A methionine with a valine beside it makes a small hydrophobic patch on a loop of our target, a DUF4258 domain-containing protein from the Bacillus cereus group. The binder is a nanobody modelled against that patch.

Target sequence: MSNSYFSYELSRIRKSLKEQRVLIGGHTELRCMKRGYFRKDIISCLNSGEITRVQNDSDDTKYIIEGEDSDGNPVVAVVAIRNMVEFDFKLVTFMPPVDNKRFSRVIGIKDTISYRVAI

Starting nanobody: QVQLVESGGGLVQAGGSLRLSCAASGRTDDIQWMGWFRQAPGKERESVAAIIWKSGKPHYADSVKGRFTISRDNSKNTVYLQMNSLKPEDTAVYYCAANVLKGGVPPSSTIYWGQGTQVTVSS

The predicted pose of the binder on its target:
């Protein structure tokens, strides 16, 4: 059967995750923390989710992954390709499927420094 | 439903150059990326370079950056690999690949492969 449910693409993203090559920008990470999402929630979604849409535009390609956080609640991750050959991806969005109120978390004084971390 | 035809392989001395091409035909409406893989005897197939079809953005393995250039001709559904400064370690069968998105419920993707073209780099 030539069809796959994005098994090749998901395996590449999951390999990237295991190798800590999935990056998250500082602003995206801060938004996740303010929404009450931790790294374990992102890992849960990427390891168990399914690609439901591919967005291509003139600037990049993104995979939309629908999965569950570590508590089993539905979440959506958007992963952009950084280097398809070296299995490098970037998490650009992580949110509930609908825009719900989110918990505020104490993160300390707001920091304007942007940073990237591998997950 | 997609056929890939490679050409351009051959024998070349170290330091030389070759240009590979690969034309896709058939149901090519939703190519997501095309690229090149290679396999040396006794080794696993490895990715070399890929180009995101809509954006034209190239991606490379670290081992070939600065020496190889992937490009495309969108109107011909053709991808090219310009290989410069070739080394004996580049000796392999080079395979063209195309990743094609297939619509439906649920949606999916399929990778199609060419038959391969031999590249041999002598010392």
């Amino acid at each position: 059967m030539s069809n796959s449910y994005f098994s090749y693409e998901l395996s590449r993203i999951r390999k990237s995750l295991k190798e800590q090559r999935v990056l998250i920008g500082g602003h995206t990470e801060l938004r996740c923390m303010k929404r009450g999402y931790f790294r374990k929630d992102i890992i849960s979604c990427l390891n168990s989710g399914e690609i439901t849409r591919v967005q291509n535009d003139s600037d990049d390609t993104k995979y939309i992954i629908e999965g569950e956080d570590s508590d089993g609640n539905p979440v959506v991750a958007v992963v952009a390709i950084r280097n398809m050959v070296e299995f490098d991806f970037k998490l650009v969005t992580f949110m509930p499927p609908v825009d719900n109120k989110r918990f505020s978390r104490v993160i300390g004084i707001k920091d304007t420094i942007s940073y990237r971390v591998a997950i | 439903q997609v056929q890939l035809v490679e050409s351009g392989g051959g024998l070349v001395q170290a330091g030389g150059s070759l240009r590979l091409s690969c034309a896709a035909s058939g149901r090519t409406d939703d190519i997501q990326w095309m690229g090149w893989f290679r396999q040396a005897p006794g080794k696993e197939r490895e990715s070399v370079a890929a180009i995101i079809w809509k954006s034209g953005k190239p991606h490379y393995a670290d081992s070939v950056k600065g020496r190889f250039t992937i490009s495309r001709d969108n109107s011909k559904n053709t991808v090219y690999l310009q290989m410069n400064s070739l080394k004996p370690e580049d000796t392999a069968v080079y395979y063209c690949a195309a990743n094609v998105l297939k619509g439906g419920v649920p949606p999916s993707s399929t990778i199609y492969w060419g038959q391969g073209t031999q590249v041999t780099v002598s010392s």

Residues are numbered sequentially along each chain, without an antibody scheme. At the start, the nanobody's Trp33 in CDR1 rests on that methionine, Met84. Its framework Ser47 and CDR2 Ala50 meet the target's Val85, and its His59 lies against Asn83. From CDR3, Ser109 hydrogen-bonds to Glu9 and Ile111 touches Tyr8, both on a target helix.

Every structure and outcome here comes from computation, with no assay behind it.

## Round 1: Leucine in CDR3

With Pro106Leu, predicted affinity falls sharply. The proline has no stable contact with the target, and the variant cannot be placed with confidence, so contacts do not explain the loss. An effect on the shape of CDR3 is one possibility.

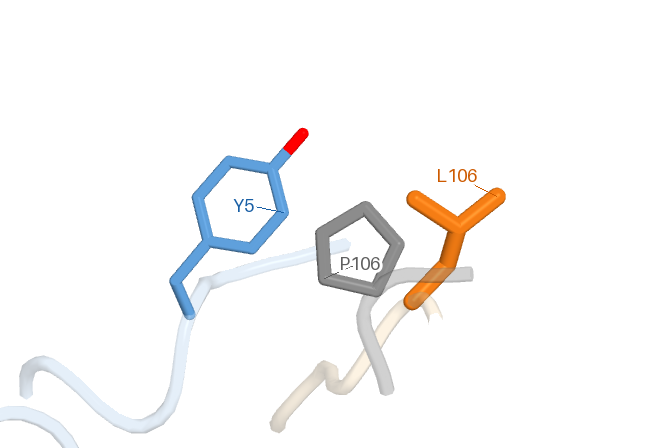
Pro106Leu overlaid on the earlier pose near target Tyr5, with the old side chain in gray, the new one in orange and the target in blue. Throughout, dashed lines are the polar contacts of just the one model drawn; the discussion ignores those that don't recur across predictions.

## Round 2: Along CDR3

Leu101Met + Pro106Ala + Thr110Ser brings a large predicted loss against the starting design. None of the original residues holds the target steadily, and no reliable binding pose emerges for the variant. The damage cannot be assigned to any one substitution.

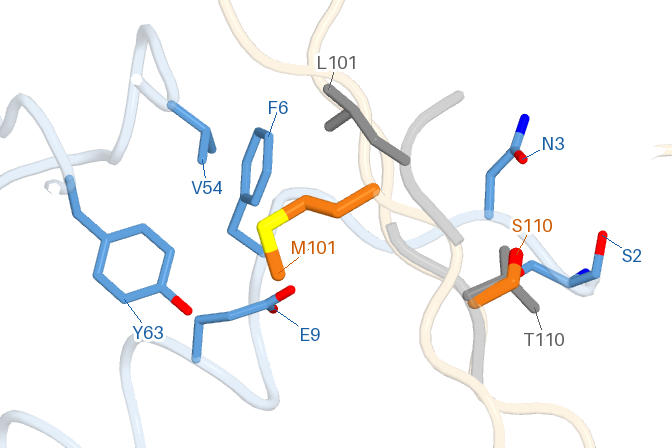
Leu101Met and Thr110Ser overlaid on the earlier pose, with target residues including Phe6, Glu9 and Val54.

## Round 3: Hydrophobic residues in CDR2 and CDR3

Predicted affinity is far lower with His59Met + Pro107Tyr + Thr110Ile. Beforehand, the binder's His59 sits against target Asn83, and its Pro107 grazes Tyr5 and Phe6. Afterwards, the nanobody has no dependable placement. Losing the histidine contact or swapping a rigid proline for a bulky tyrosine could each contribute.

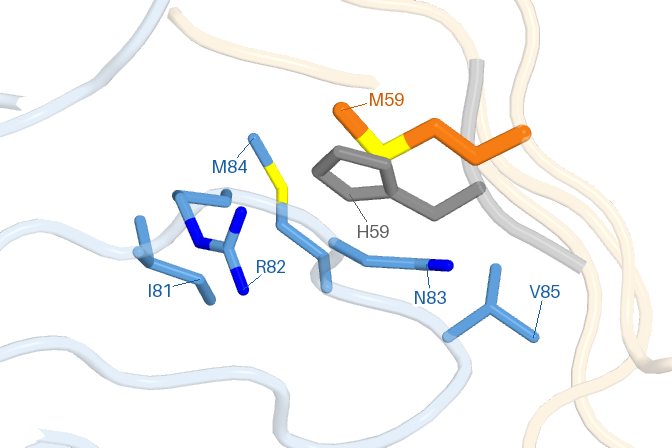
His59Met beside the target stretch from Ile81 to Val85.

## Round 4: Small polar swaps

Ser108Thr + Ser109Thr + Thr110Asn lowers predicted affinity, leaving the starting design as the running best. The pose shifts: binder Thr108 settles on target Tyr5, Thr109 on Phe6 and His59 on Val85, while binder Asn110 stays unengaged. However, the hydrogen bond from Ser109 to the target's Glu9 disappears. The added packing may be poor compensation for a hydroxyl paired with a carboxylate.

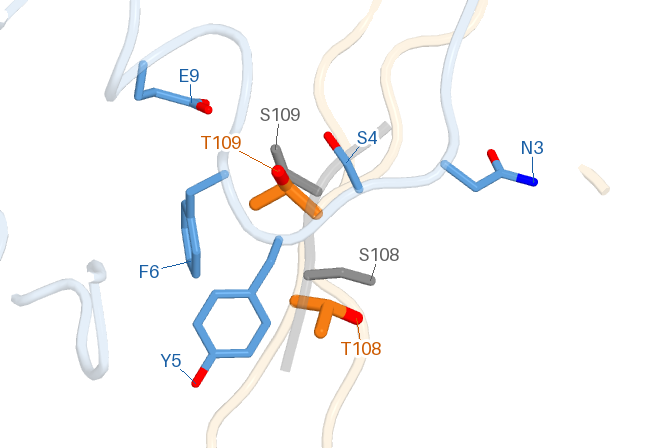
Ser108Thr and Ser109Thr near target Tyr5, Phe6 and Glu9.

## Round 5: Bulk and charge

Ala50Leu + Ile52Asp + Pro106Arg gives a predicted gain and becomes the running best. In a shifted pose, Leu50 reaches the target's Met84 as well as Val85. The other positions previously lacked stable contacts, but now Asp52 brushes target Thr61 and Arg106 lies against Tyr5, an aromatic partner that suits arginine's flat, charged tip.

Elsewhere, binder Gln32 gains a hydrogen bond to target Tyr63, and binder His59 meets Val85. No single substitution can take the credit, though proline is evidently not essential at 106.

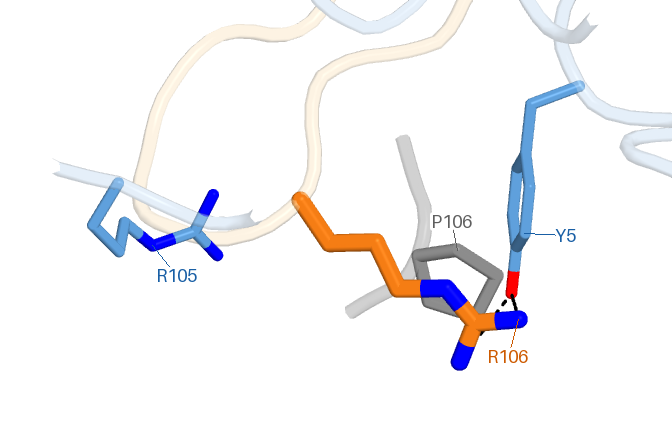
Pro106Arg with the target's Tyr5 and Arg105.

## Round 6: Histidine in CDR2

Predicted affinity is probably lower with Lys57His, so the lysine stays. It has no consistent target contact here, and the histidine only skims the target's Asp59. That loop also carries Asp57 and Asp60, so a positive charge nearby may help even without touching.

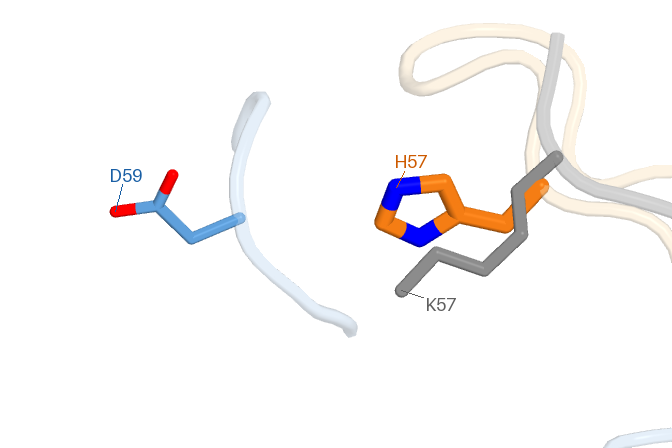
Lys57His near target Asp59.

## Round 7: Aspartate in CDR2

Ser55Asp causes a large predicted loss. The serine has no firm contact, and the variant yields no trustworthy pose. Because this position lies near the target's aspartate-rich loop, repulsion between negative charges is a plausible cause.

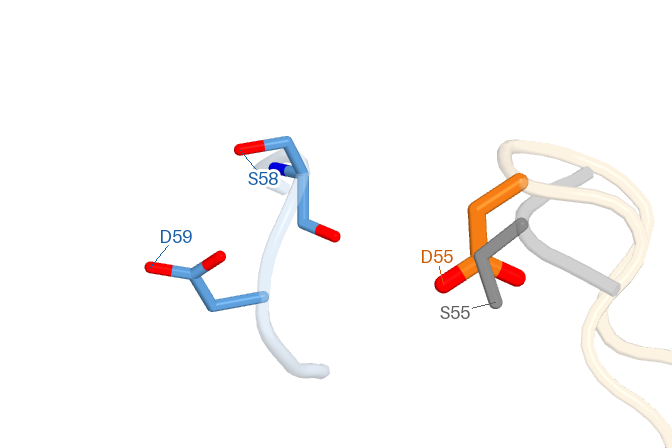
Ser55Asp with target Ser58 and Asp59.

## Round 8: Leucine in CDR1

Predicted affinity rises with Gln32Leu, which joins the running best. The glutamine's hydrogen bond to target Tyr63 gives way to leucine packing against Asn56. Binder Lys57 now hydrogen-bonds to the backbone of target Asp59, and binder Leu101 meets Phe6. In exchange, the binder's Phe37 leaves Tyr8 and its Asn99 loses a hydrogen bond to Glu9.

A polar group must shed water to form a hydrogen bond, so the net reward can be small. Leucine may simply let the surrounding loops seat better.

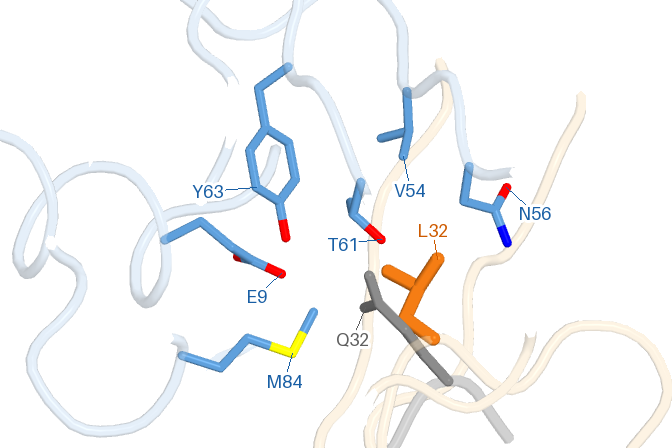
Gln32Leu among target residues including Asn56, Thr61 and Tyr63.

## Round 9: Arginine in CDR3

Val105Arg leaves predicted affinity about the same and is not carried forward. Neither side chain engages the target, which probably explains why such a change in size and charge is tolerated.

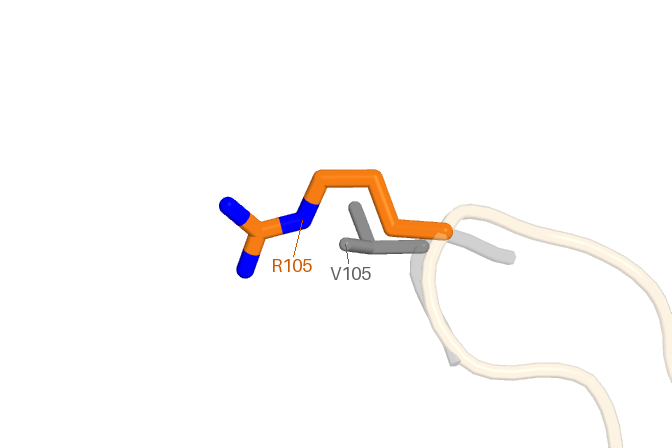
Val105Arg, with no target residue close enough to draw.

## Round 10: A hydroxyl for a methyl

Predicted affinity is essentially unchanged by Thr110Val, and the threonine stays. It only brushes the target's Ser2 and Asn3, while the similarly shaped valine makes no lasting contact. Those glancing touches appear to contribute little.

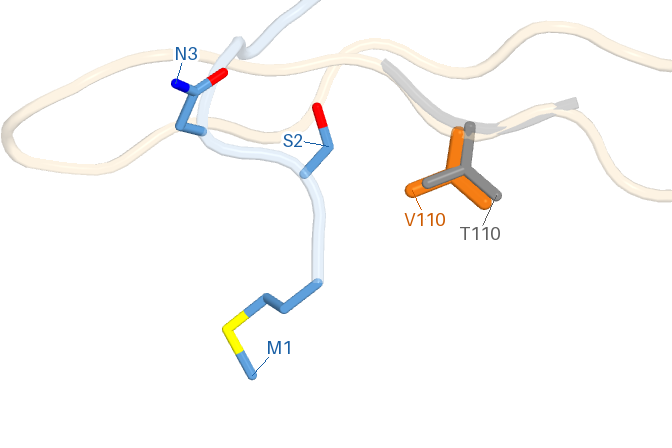
Thr110Val near target Met1, Ser2 and Asn3.

## Round 11: Asparagine in CDR1

With Trp33Asn, predicted affinity falls steeply. The tryptophan rests on the target's Met84, and without it the nanobody cannot be reliably positioned. A broad aromatic ring suits methionine's flexible, sulfur-containing side chain, and a small polar amide probably cannot replace that surface.

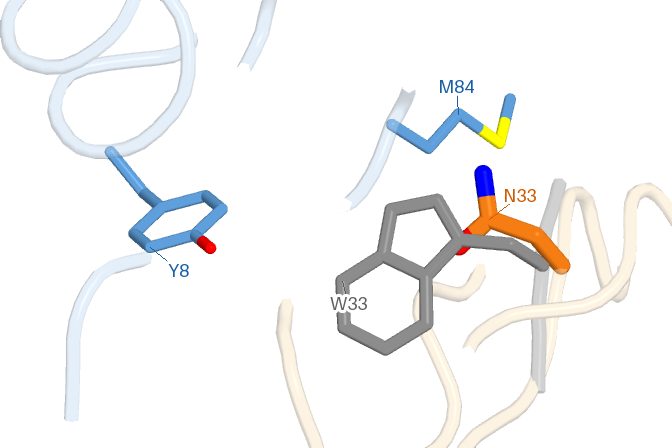
Trp33Asn overlaid on the earlier pose, with target Tyr8 and Met84.

## Round 12: Acid to amide

Asp52Asn is a predicted loss. Asparagine keeps a hydrogen bond to target Thr61 but gives up the aspartate's contact with Met84. Nearby, binder Lys57 trades its bond to the Asp59 backbone for a salt bridge with target Asp60, and binder Ser55 leaves Ser58. Since aspartate and asparagine are nearly the same size, the carboxylate itself seems to matter for how CDR2 sits.

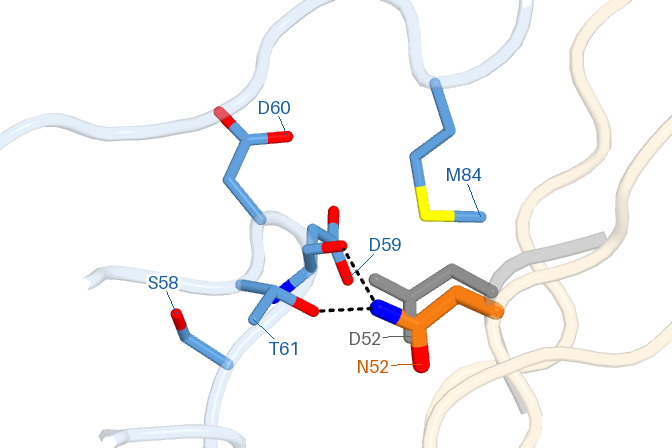
Asp52Asn with target Ser58 through Thr61, and Met84.

## Round 13: Position 50 again

Leu50Ala raises predicted affinity, and the restored alanine enters the running best. Leucine presses against the target's Met84 and Val85, whereas alanine hardly reaches them. Meanwhile, binder Asp52 gains a hydrogen bond to the backbone of target Thr61.

The smaller side chain may let CDR2 settle closer. This also suggests that the gain in round 5 came from one or both of the other substitutions, although the background has since changed.

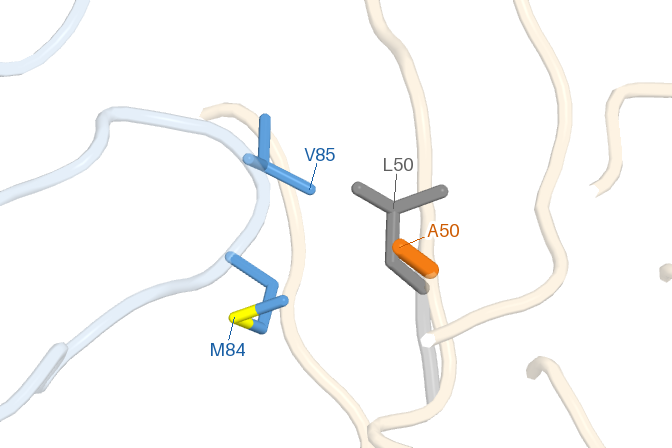
Leu50Ala beside target Met84 and Val85.

## Round 14: A change in each CDR

Predicted affinity is lower with Ile31Tyr + Asp52Met + Ile111Asn. Tyr31 merely grazes target Asn56, as the isoleucine does. Met52 replaces the hydrogen bonding to target Thr61 with faint touches on Thr61, Ile81 and Met84, and Asn111 loses the packing against Tyr8.

The binder also loses contacts from Ser55 to Asp59, His59 to Met84 and the Ser109 backbone to Tyr5. Its Lys54 gains a hydrogen bond to the Asn56 backbone, and its Asp62 backbone bonds to target Glu86, bringing like charges close. The changes at 52 and 111 are likely suspects, but neither is isolated here.

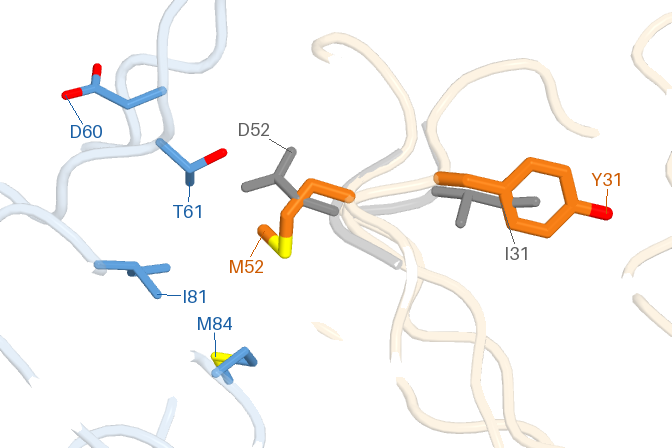
Asp52Met and Ile31Tyr, with target Asp60, Thr61, Ile81 and Met84.

## Round 15: Aliphatic swaps

Leu32Val + Asn99Leu + Ile111Val produces a large predicted loss. Position 32 moves from target Asn56 to Thr61, while Val111 still meets Tyr8. Asn99 only skims target Glu9 and Tyr63, but Leu99 presses on Glu9, possibly shielding a charge from water without offering it a partner.

Binder Asp52 also loses its hydrogen bonding to Thr61, and Ser55 leaves target Ser58. New contacts from binder Ser47 to the Val85 backbone, Asp52 to Met84 and Leu101 to Asn56 apparently do not compensate. Which substitution matters most is unresolved.

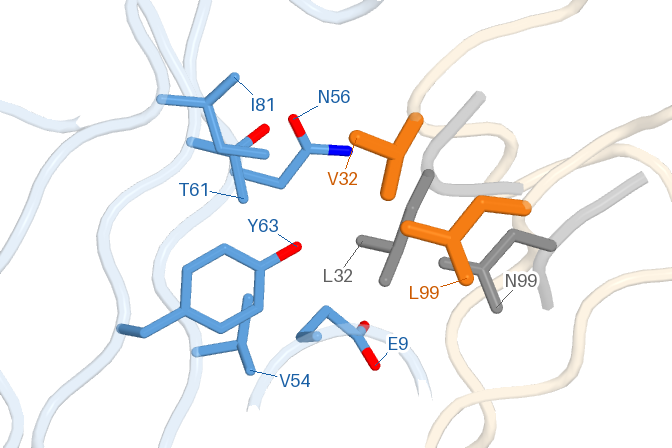
Leu32Val and Asn99Leu among target residues including Glu9, Asn56 and Thr61.

## What the target wants

The overall best is the design from round 13, carrying Gln32Leu + Ile52Asp + Pro106Arg. Its predicted affinity is far higher than the starting nanobody's, and its interface is confidently modelled.

Final sequence: QVQLVESGGGLVQAGGSLRLSCAASGRTDDILWMGWFRQAPGKERESVAAIDWKSGKPHYADSVKGRFTISRDNSKNTVYLQMNSLKPEDTAVYYCAANVLKGGVRPSSTIYWGQGTQVTVSS

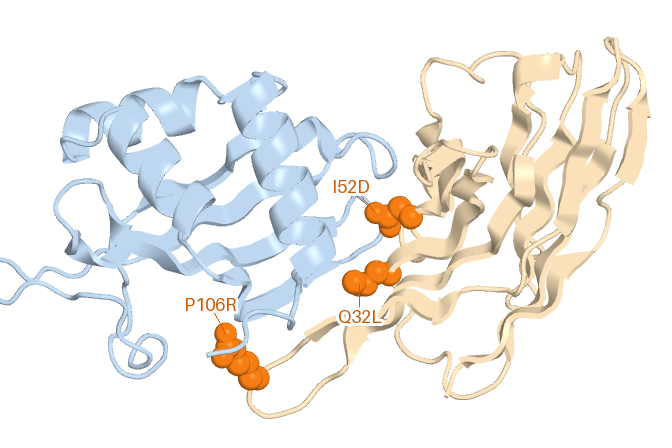
The final complex, with the target in pale blue, the binder in pale orange and the side chains changed from the start as orange spheres.

The predictions favor tryptophan at binder position 33 against the target's Met84, with a small residue at 50 beside it. They prefer leucine to glutamine at 32, against target Asn56, and aspartate at 52, bonding to both the side chain and backbone of Thr61. Along the target's acidic loop, they favor neutral Ser55 and probably positive Lys57 on the binder.

In CDR3, the favored design lays Arg106 on target Tyr5, Leu101 and Pro107 on Phe6, and Ile111 on Tyr8, with Ser109 bonding to Glu9. Support for these comes from modelled contacts and combined substitutions, so it is less direct. Binder positions 105 and 110 each tolerate the single swap tried.

The predictions argue against a small polar residue at 33, an acid at 55, an amide at 52 and leucine at 50 or 106. Extra packing is no guarantee of higher predicted affinity, especially when it costs hydrogen bonds to the target's Thr61 or Glu9.